The target is ribosomal RNA small subunit methyltransferase D from Pseudomonadota.

Target sequence: MSHHKPGQIRIIGGSHRSRLIVVENQPDLRPTGNRIRETLFNWVGPNIVCMRVLDLFAGSGILGFEALSRGAAHVTFVDNSRNAIKTLKTNAADLNFHSLSIVQSRAEDFVQNCDETFDLIFIDPPFASDAIQRINGIITAATHPGTLIYREFAKNQQPPEPDKQYFSCLKQKSGGQVNYQLWKRHE

Starting minibinder sequence: RRFTEEELREFLDEAEEIDDEEELFEAVLEAIEGLGYLLEDYDISEEEMERIYKALDYFKMYLTRAYEDGDLEGLKEVLRAVKEFFDIVMKKVQ

The two are predicted to dock like this:
Amino acid sequence: MSHHKPGQIRIIGGSHRSRLIVVENQPDLRPTGNRIRETLFNWVGPNIVCMRVLDLFAGSGILGFEALSRGAAHVTFVDNSRNAIKTLKTNAADLNFHSLSIVQSRAEDFVQNCDETFDLIFIDPPFASDAIQRINGIITAATHPGTLIYREFAKNQQPPEPDKQYFSCLKQKSGGQVNYQLWKRHE
Amino acid sequence: RRFTEEELREFLDEAEEIDDEEELFEAVLEAIEGLGYLLEDYDISEEEMERIYKALDYFKMYLTRAYEDGDLEGLKEVLRAVKEFFDIVMKKVQ
């Protein structure tokens, strides 16, 4: 019985446009991520240049690598999975990216022990996970005024909103089976 | 063109009023290059200056793409990003 090859996904824009990234094969979902990624990076626009970025549930790293390709100064990739860390290292090497850190950690542990803040944070956990709820209560410590937070979650989930005392929703869309949002810390 | 900090800030503010694609492209490009020259007057490490030049090159790339696409709103987005970058950089070097 043959196995499917690992999937591939393309960087959409920036210096590494059209370069391919290895991702784990997903048996039932494929194309919605390309549209969502284009929308996300159009929301951020040229302001991505020189941002310090946190990819908190990195997986293959496609969001973080897209940010690097578009001019982010640095991306910290966090994932708890040993296989994800291996994939991140392989993709980083193949793309010849150097302005990055790859950290094997639970997202909650990273945020709680982190002594830096970020300009842009991606929160894109597995849909079977309650990670958005858990991160929501602690994410402010990794932010400063002006920080953008991207959140992606399944349509059948109702995660709590970021604390509206500190955050406002700039953008929100639905596509396929997901909702995705861009929030900004204003205070 | 050689700008002082205040001349470049005023130039960027005035560029917000430009609605002609070619005129806006030329103004933003001049501001990007002017920022590069202005920063030569400051005591900036080689490492930080390299990061700044790389950022300026990315802004030129975004600008050129918007201009080639006839995307006036894209040109204005680059202008706004350059203004924000200018403010950030000037706060760091002072």
């Amino acid at each position: 019985m043959s196995h499917h090859k690992p999937g591939q996904i393309r960087i959409i824009g920036g210096s590494h446009r059209s370069r391919l990234i290895v991702v784990e094969n997903q048996p039932d979902l494929r194309p919605t991520g390309n549209r969502i990624r284009e929308t996300l990076f159009n929301w951020v626009g040229p302001n991505i240049v020189c941002m310090r970025v946190l990819d908190l549930f990195a997986g293959s790293g496609i969001l973080g690598f897209e940010a690097l390709s578009r001019g982010a100064a640095h991306v910290t990739f966090v994932d708890n999975s040993r296989n994800a860390i291996k994939t991140l290292k392989t993709n980083a090497a193949d793309l010849n990216f150097h302005s990055l850190s790859i950290v094997q950690s639970r997202a909650e542990d990273f945020v709680q022990n982190c002594d830096e803040t970020f300009d842009l944070i991606f929160i894109d956990p597995p849909f079977a996970s309650d990670a958005i709820q858990r991160i929501n209560g602690i994410i402010t410590a990794a932010t400063h005024p002006g920080t953008l937070i991207y959140r992606e979650f399944a349509k059948n989930q109702q995660p709590p909103e970021p604390d509206k005392q500190y955050f406002s929703c700039l953008k929100q869309k639905s596509g396929g089976q997901v909702n995705y949002q861009l929030w900004k810390r204003h205070e | 063109r050689r700008f002082t900090e205040e001349e470049l800030r005023e130039f960027l503010d005035e560029a917000e009023e430009i609605d002609d694609e070619e005129e806006l492209f030329e103004a933003v490009l001049e501001a990007i290059e002017g920022l590069g020259y202005l920063l030569e007057d400051y005591d900036i490490s080689e490492e930080e200056m390299e990061r700044i030049y790389k950022a300026l090159d990315y802004f030129k790339m975004y600008l050129t793409r918007a201009y080639e696409d006839g995307d006036l709103e894209g040109l204005k987005e680059v202008l706004r990003a350059v203004k924000e970058f200018f403010d950030i950089v000037m706060k760091k070097v002072q």

All structures and binding effects described here are computational predictions, and none rests on experimental measurement.

The first trial changes binder Tyr58 to Phe and Tyr62 to Ser, and is predicted to be worse than the starting design. Both positions lie on the binder's third helix. Originally, Tyr58 hydrogen-bonds to target Ser15 and rests against Val49, Arg70 and Gly71, while Tyr62 covers target Pro46 and Val49 and hydrogen-bonds to the backbone of Arg70. The variant cannot be placed reliably on the target. Serine is probably too small to replace the ring at position 62, although this trial does not separate the two substitutions.

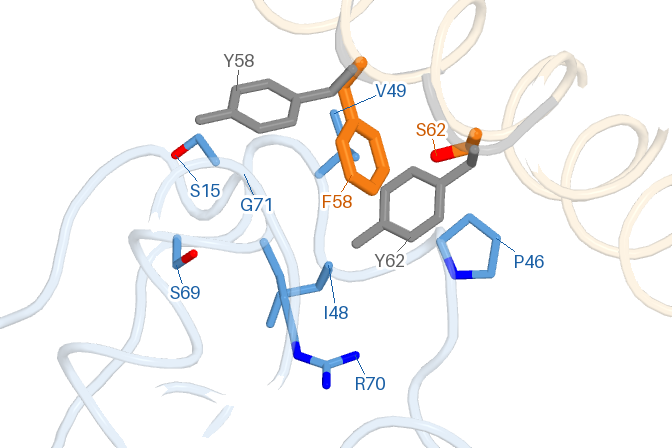
Tyr58 to Phe and Tyr62 to Ser, overlaid on the earlier pose, with old side chains gray, new ones orange and target residues, including Ser15, Pro46 and Arg70, blue. Here and below, any dashes link polar atoms that lie close in one sampled model; the description keeps to bonds found in a majority of the models.

For binder Tyr58 to Glu alone, the prediction is impaired binding relative to the starting design. No dependable bound arrangement emerges. A flexible, charged side chain is plausibly a poor substitute for the flat ring that lies against target Val49, Arg70 and Gly71.

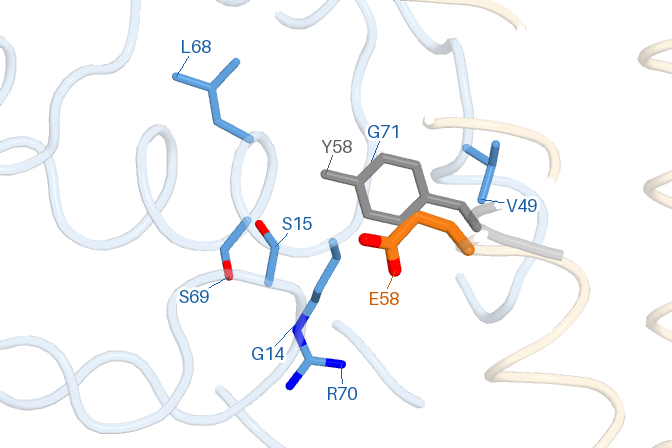
Tyr58 to Glu, with target Ser15, Val49, Arg70 and Gly71.

Modelling suggests that, on changing Ala55 to Val and Tyr62 to Leu, the binder loses affinity. In the starting design Ala55, also on the third helix, only grazes target Val49 and Cys50. The variant's contacts are uncertain, but leucine cannot reproduce the hydrogen bond from Tyr62 to the target backbone, and valine is less favorable than alanine within a helix. Either could contribute.

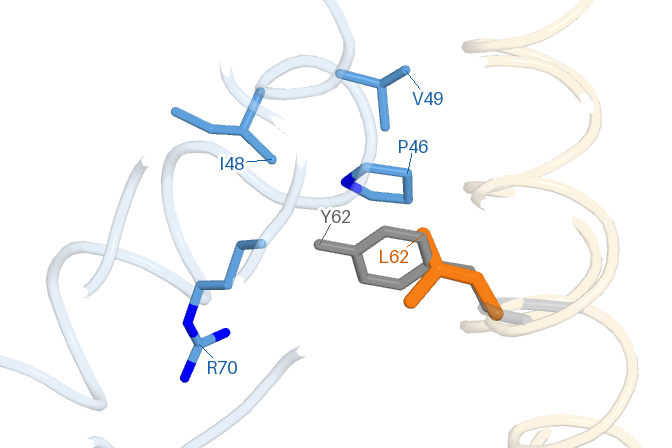
Tyr62 to Leu, overlaid on the earlier pose beside target Pro46, Ile48, Val49 and Arg70.

The binder containing Tyr58 to Asp and Met61 to Glu is predicted to bind more loosely than the starting design. Met61, on the third helix, makes only marginal contact with target Gly14, whereas Tyr58 is well engaged. The variant has no well-defined placement. Removal of the ring may be responsible, as may repulsion between two new carboxylates about a helical turn apart.

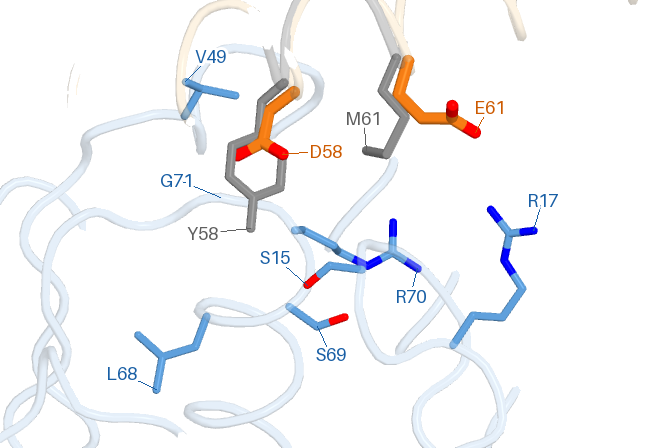
Tyr58 to Asp and Met61 to Glu, with target Ser15, Arg17, Val49 and Arg70.

The variant with binder Phe59 to Leu is expected to gain affinity, and it becomes the best design so far. This third-helix position contacts target Val49 both before and after the substitution. The new contacts arise on the binder's fourth helix, where Glu84 now hydrogen-bonds to target Asn47 and Ile88 meets target Cys50. One interpretation is that the smaller leucine preserves the hydrophobic contact while letting the neighboring helix settle against the target.

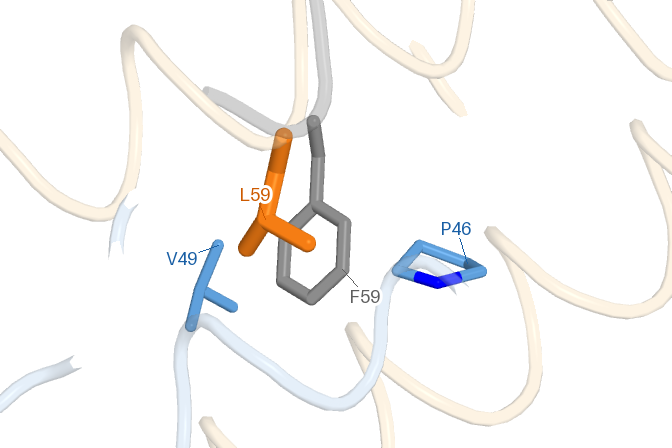
Phe59 to Leu, with target Pro46 and Val49.

Changing binder Leu59 to Ile gives a far worse prediction than the best design so far. Leucine sits against target Val49, whereas the isoleucine variant has no trustworthy docked position. Since the two residues are isomers of similar hydrophobicity, shape is the likely cause: isoleucine branches next to the backbone and may fit this helical site poorly.

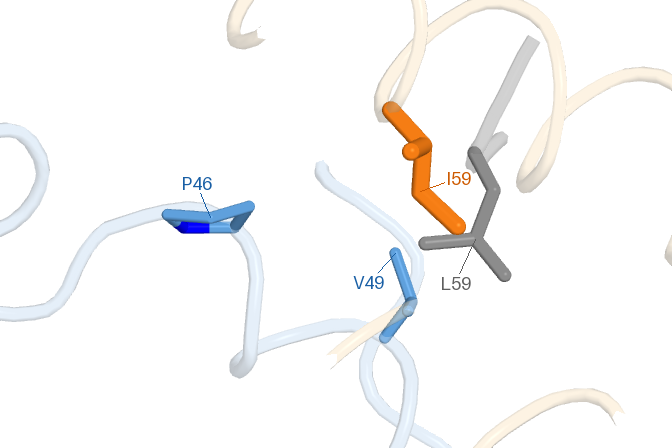
Leu59 to Ile, with target Pro46 and Val49.

For binder Tyr62 to Trp, the computed result is severely impaired binding. In the best design so far, Tyr62 lies against target Pro46, Ile48 and Val49 and hydrogen-bonds to the Arg70 backbone. With tryptophan the binding mode is unresolved. Aromatic character alone thus seems insufficient, perhaps because the indole is too bulky and presents its hydrogen-bond donor in a different place.

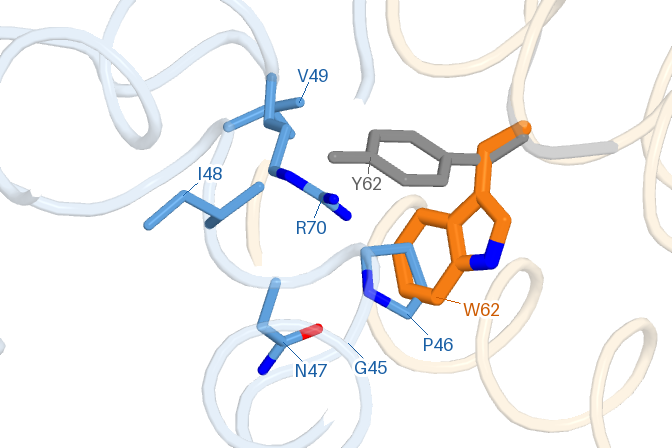
Tyr62 to Trp, overlaid on the earlier pose beside target Pro46, Ile48, Val49 and Arg70.

Modelling suggests that, with Ala55 to Asp and Ala81 to Tyr, the binder loses much of its affinity. Ala55 only brushes target Val49, while Ala81, on the fourth helix, fits against target Pro46 and Asn47. The variant yields no reliable complex. Tyrosine may crowd a space suited to a methyl group, and aspartate may bring charge too near a nonpolar surface, but their effects cannot be told apart.

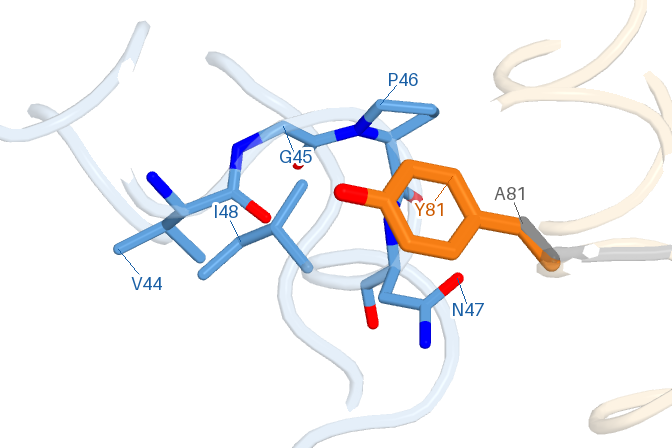
Ala81 to Tyr, overlaid on the earlier pose beside target Gly45, Pro46 and Asn47.

The binder containing Tyr62 to Glu is predicted to bind far more loosely than the best design so far, and its position on the target is uncertain. Glutamate offers no ring to cover target Pro46, Ile48 and Val49, and its carboxylate cannot donate a hydrogen bond as the tyrosine hydroxyl can. Both deficits probably matter.

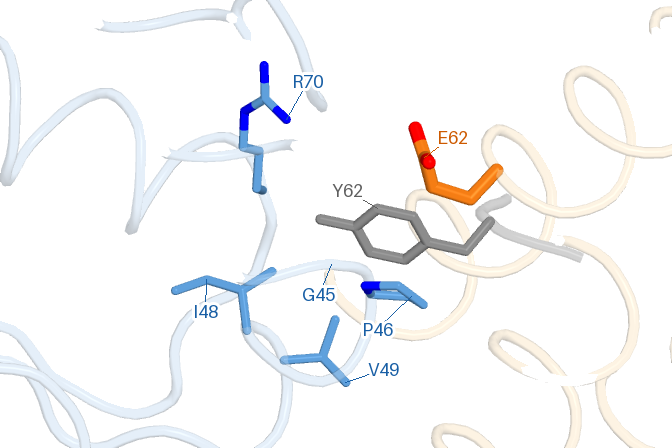
Tyr62 to Glu, with target Pro46, Ile48, Val49 and Arg70.

The variant with binder Glu77 to Arg and Glu84 to Arg, both on the fourth helix, is expected to lose affinity. Arg77 keeps the glutamate's contact with target Pro46 and adds hydrogen bonds to the backbone of target Asn42 and Trp43. Arg84 bonds to the backbone of target Val49, but gives up the hydrogen bond to Asn47 and the contact with Cys50. Binder Ile88 also parts from Cys50. The losses around Asn47 and Cys50 appear to outweigh the new bonds, although neither substitution is tested alone.

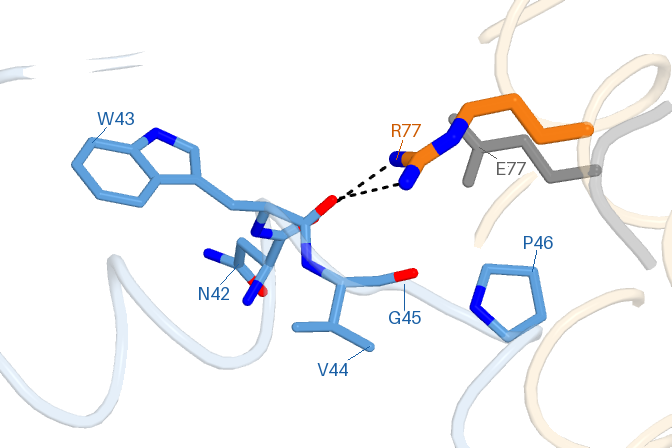
Glu77 to Arg, with target Asn42, Trp43 and Pro46.

Changing binder Tyr58 to Phe on its own gives a far better prediction, and the substitution joins Leu59 in the best design so far. The hydrogen bond to target Ser15 disappears, as does the contact with Val49. The ring still touches Ser15 and Gly71, and now also lies against Ser69 and Arg70 at the end of a target helix. Removing the hydroxyl may let it seat more closely, with no polar group to strip of water. In retrospect, this points to Tyr62 to Ser as the likely liability in the first trial, although that variant still had Phe59.

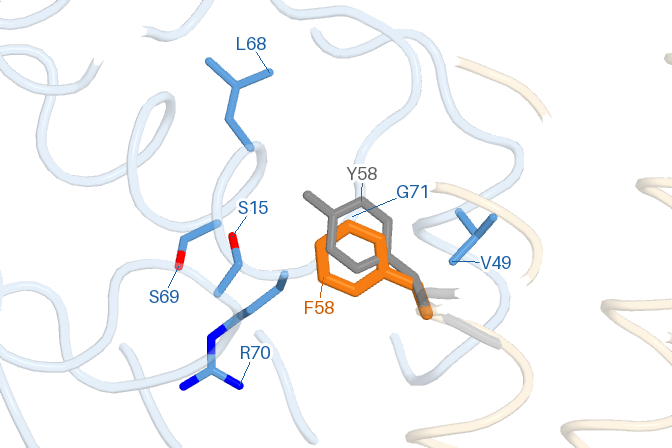
Tyr58 to Phe, with target Ser15, Ser69, Arg70 and Gly71.

For binder Ala55 to Gln together with Phe85 to Tyr, the prediction is greatly improved binding, and both are carried forward. Where alanine scarcely reaches target Val49, glutamine rests against it and hydrogen-bonds to the backbone of both Val49 and Gly71. Its long, neutral amide side chain is well suited to exposed peptide groups. On the fourth helix, Tyr85 contacts target Cys50 as phenylalanine does, while binder Ala81 loses its contact with Asn47. The glutamine bonds offer the more visible explanation, but the gain can be assigned only to the pair.

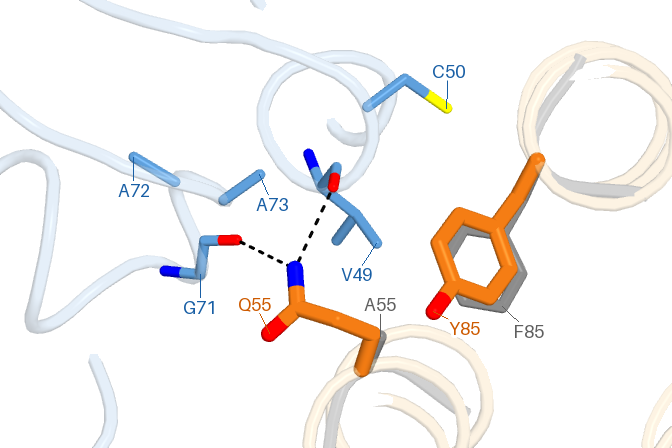
Ala55 to Gln and Phe85 to Tyr, with target Val49, Cys50 and Gly71.

Modelling suggests that, on changing Gln55 to His, the binder suffers a large loss of affinity. Histidine retains the contact and backbone hydrogen bond with target Val49 and reaches Ala73, but makes no bond to Gly71. Elsewhere, binder Ala81 regains target Asn47, while binder Glu84 loses both Asn47 and Cys50. The rigid imidazole seems unable to bridge the two backbone sites and may shift the fourth helix, which supports a specific role for glutamine.

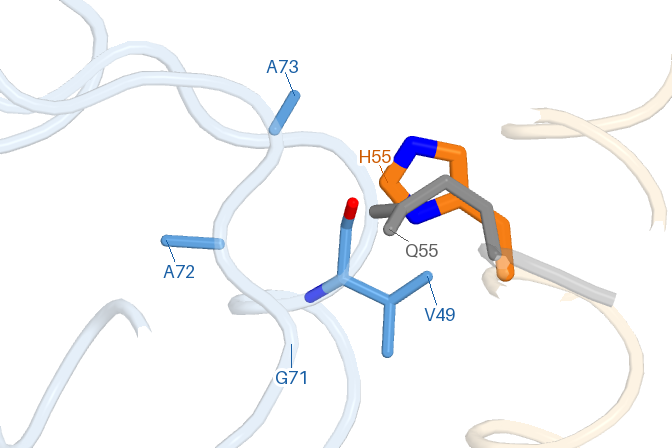
Gln55 to His, with target Val49, Gly71 and Ala73.

The binder containing Leu59 to Arg is predicted to bind far more weakly than the best design so far. No credible arrangement of the complex is obtained. Leucine provides a compact, nonpolar partner for target Val49, and a long, charged side chain is presumably costly to bury in the same space.

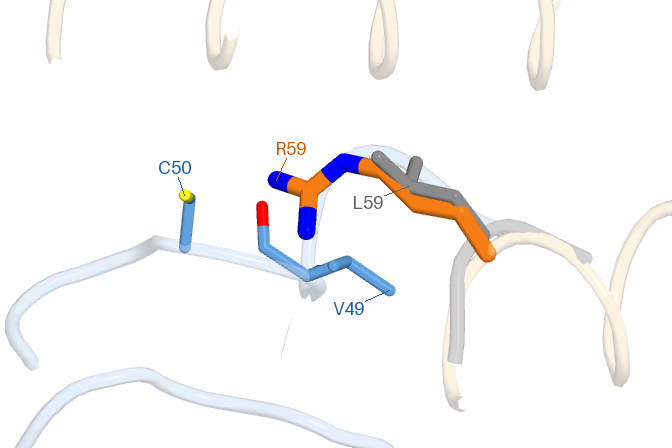
Leu59 to Arg, with target Val49 and Cys50.

The variant with binder Gln55 to Asp and Leu59 to Tyr is expected to lose a great deal of affinity. Both original residues contact target Val49, and their replacements cannot be located with confidence. Aspartate is shorter than glutamine and lacks its amide donor, while tyrosine restores aromatic bulk where leucine outperforms phenylalanine. Either change could account for the result.

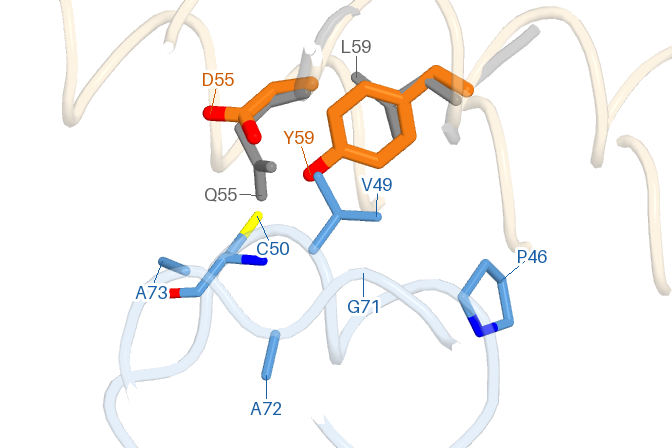
Gln55 to Asp and Leu59 to Tyr, overlaid on the earlier pose beside target Val49, Cys50 and Gly71.

Combining binder Gln55 to Asp with Phe58 to His gives a far worse prediction than the best design so far. Asp55 still touches target Val49 but forms neither backbone hydrogen bond. His58 stays against target Arg70 and Gly71 and bonds to the Ser69 backbone, yet loses the packing against Ser15 and Ser69. Binder Tyr62 also separates from target Val49, although binder Tyr85 gains that contact and Ala81 regains target Asn47. These additions apparently do not compensate for losing the glutamine bridge and some aromatic packing, though each substitution's share is unknown.

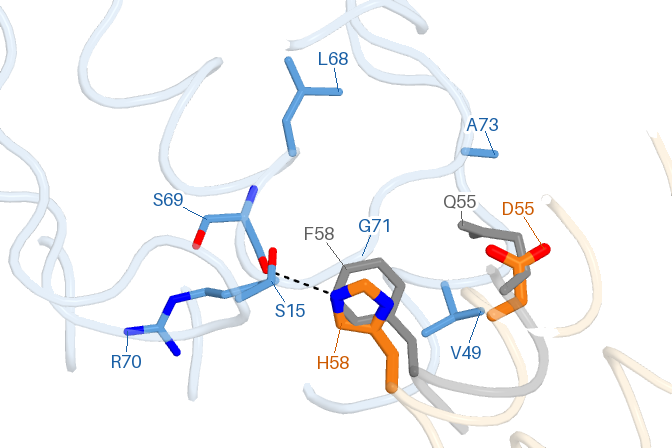
Gln55 to Asp and Phe58 to His, with target Ser15, Val49, Ser69, Arg70 and Gly71.

For binder Tyr62 to Glu, now in the presence of Gln55, Phe58 and Tyr85, the computed result is again severely impaired binding. Tyrosine contacts target Pro46, Ile48, Val49 and the Arg70 backbone, whereas the glutamate variant has no convincing binding mode. The improvements elsewhere do not seem to make this residue dispensable.

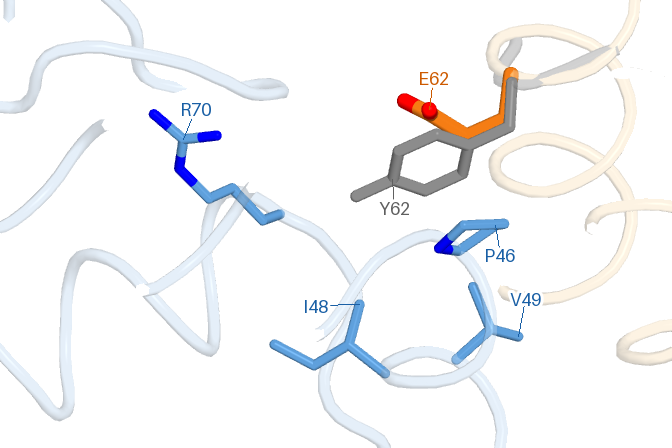
Tyr62 to Glu, overlaid on the earlier pose beside target Pro46, Ile48, Val49 and Arg70.

The best design overall carries Ala55 to Gln, Tyr58 to Phe, Phe59 to Leu and Phe85 to Tyr. It is predicted to be far better than the starting design, and its interface is modelled with confidence.

Its sequence is: RRFTEEELREFLDEAEEIDDEEELFEAVLEAIEGLGYLLEDYDISEEEMERIYKQLDFLKMYLTRAYEDGDLEGLKEVLRAVKEYFDIVMKKVQ

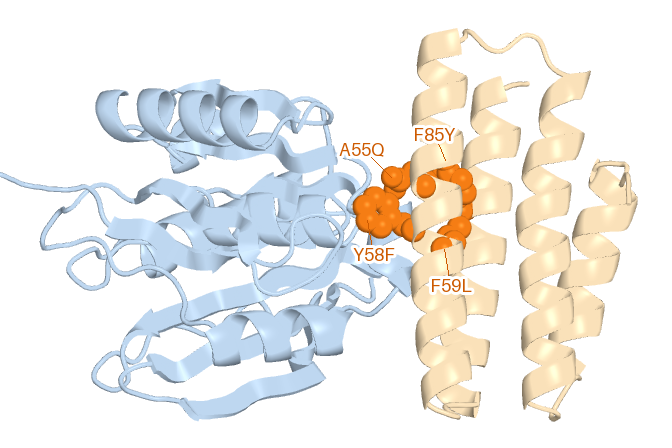
The whole final complex, with the target pale blue, the binder pale orange and side chains that differ from the start as orange spheres.

Taken together, the predictions favor a binder that covers the target's largely nonpolar stretch from Pro46 to Cys50 and hydrogen-bonds to the backbone at Val49, Arg70 and Gly71. On the binder's third helix, this calls for glutamine at position 55 to bridge Val49 and Gly71, phenylalanine at 58 to lie against Ser15 and Ser69 to Gly71, and leucine at 59 to meet Val49. Position 62 favors tyrosine, which supplies both a ring and a hydrogen bond. On the fourth helix, Glu77, Val78 and the small Ala81 contact target Pro46, Glu84 bonds to Asn47, and Glu84, Tyr85 and Ile88 gather around Cys50. Preferences on this helix are less certain, since none of its positions is varied alone.

The predictions disfavor acidic residues at binder positions 58 and 62, tryptophan at 62, isoleucine or arginine at 59, and histidine at 55. On the weaker evidence of paired substitutions, they also disfavor aspartate at 55, serine or leucine at 62, a bulky ring at 81, and arginines at 77 and 84 together. Across the series, side-chain shape and the placement of hydrogen bonds appear to matter more than simply adding polar contacts.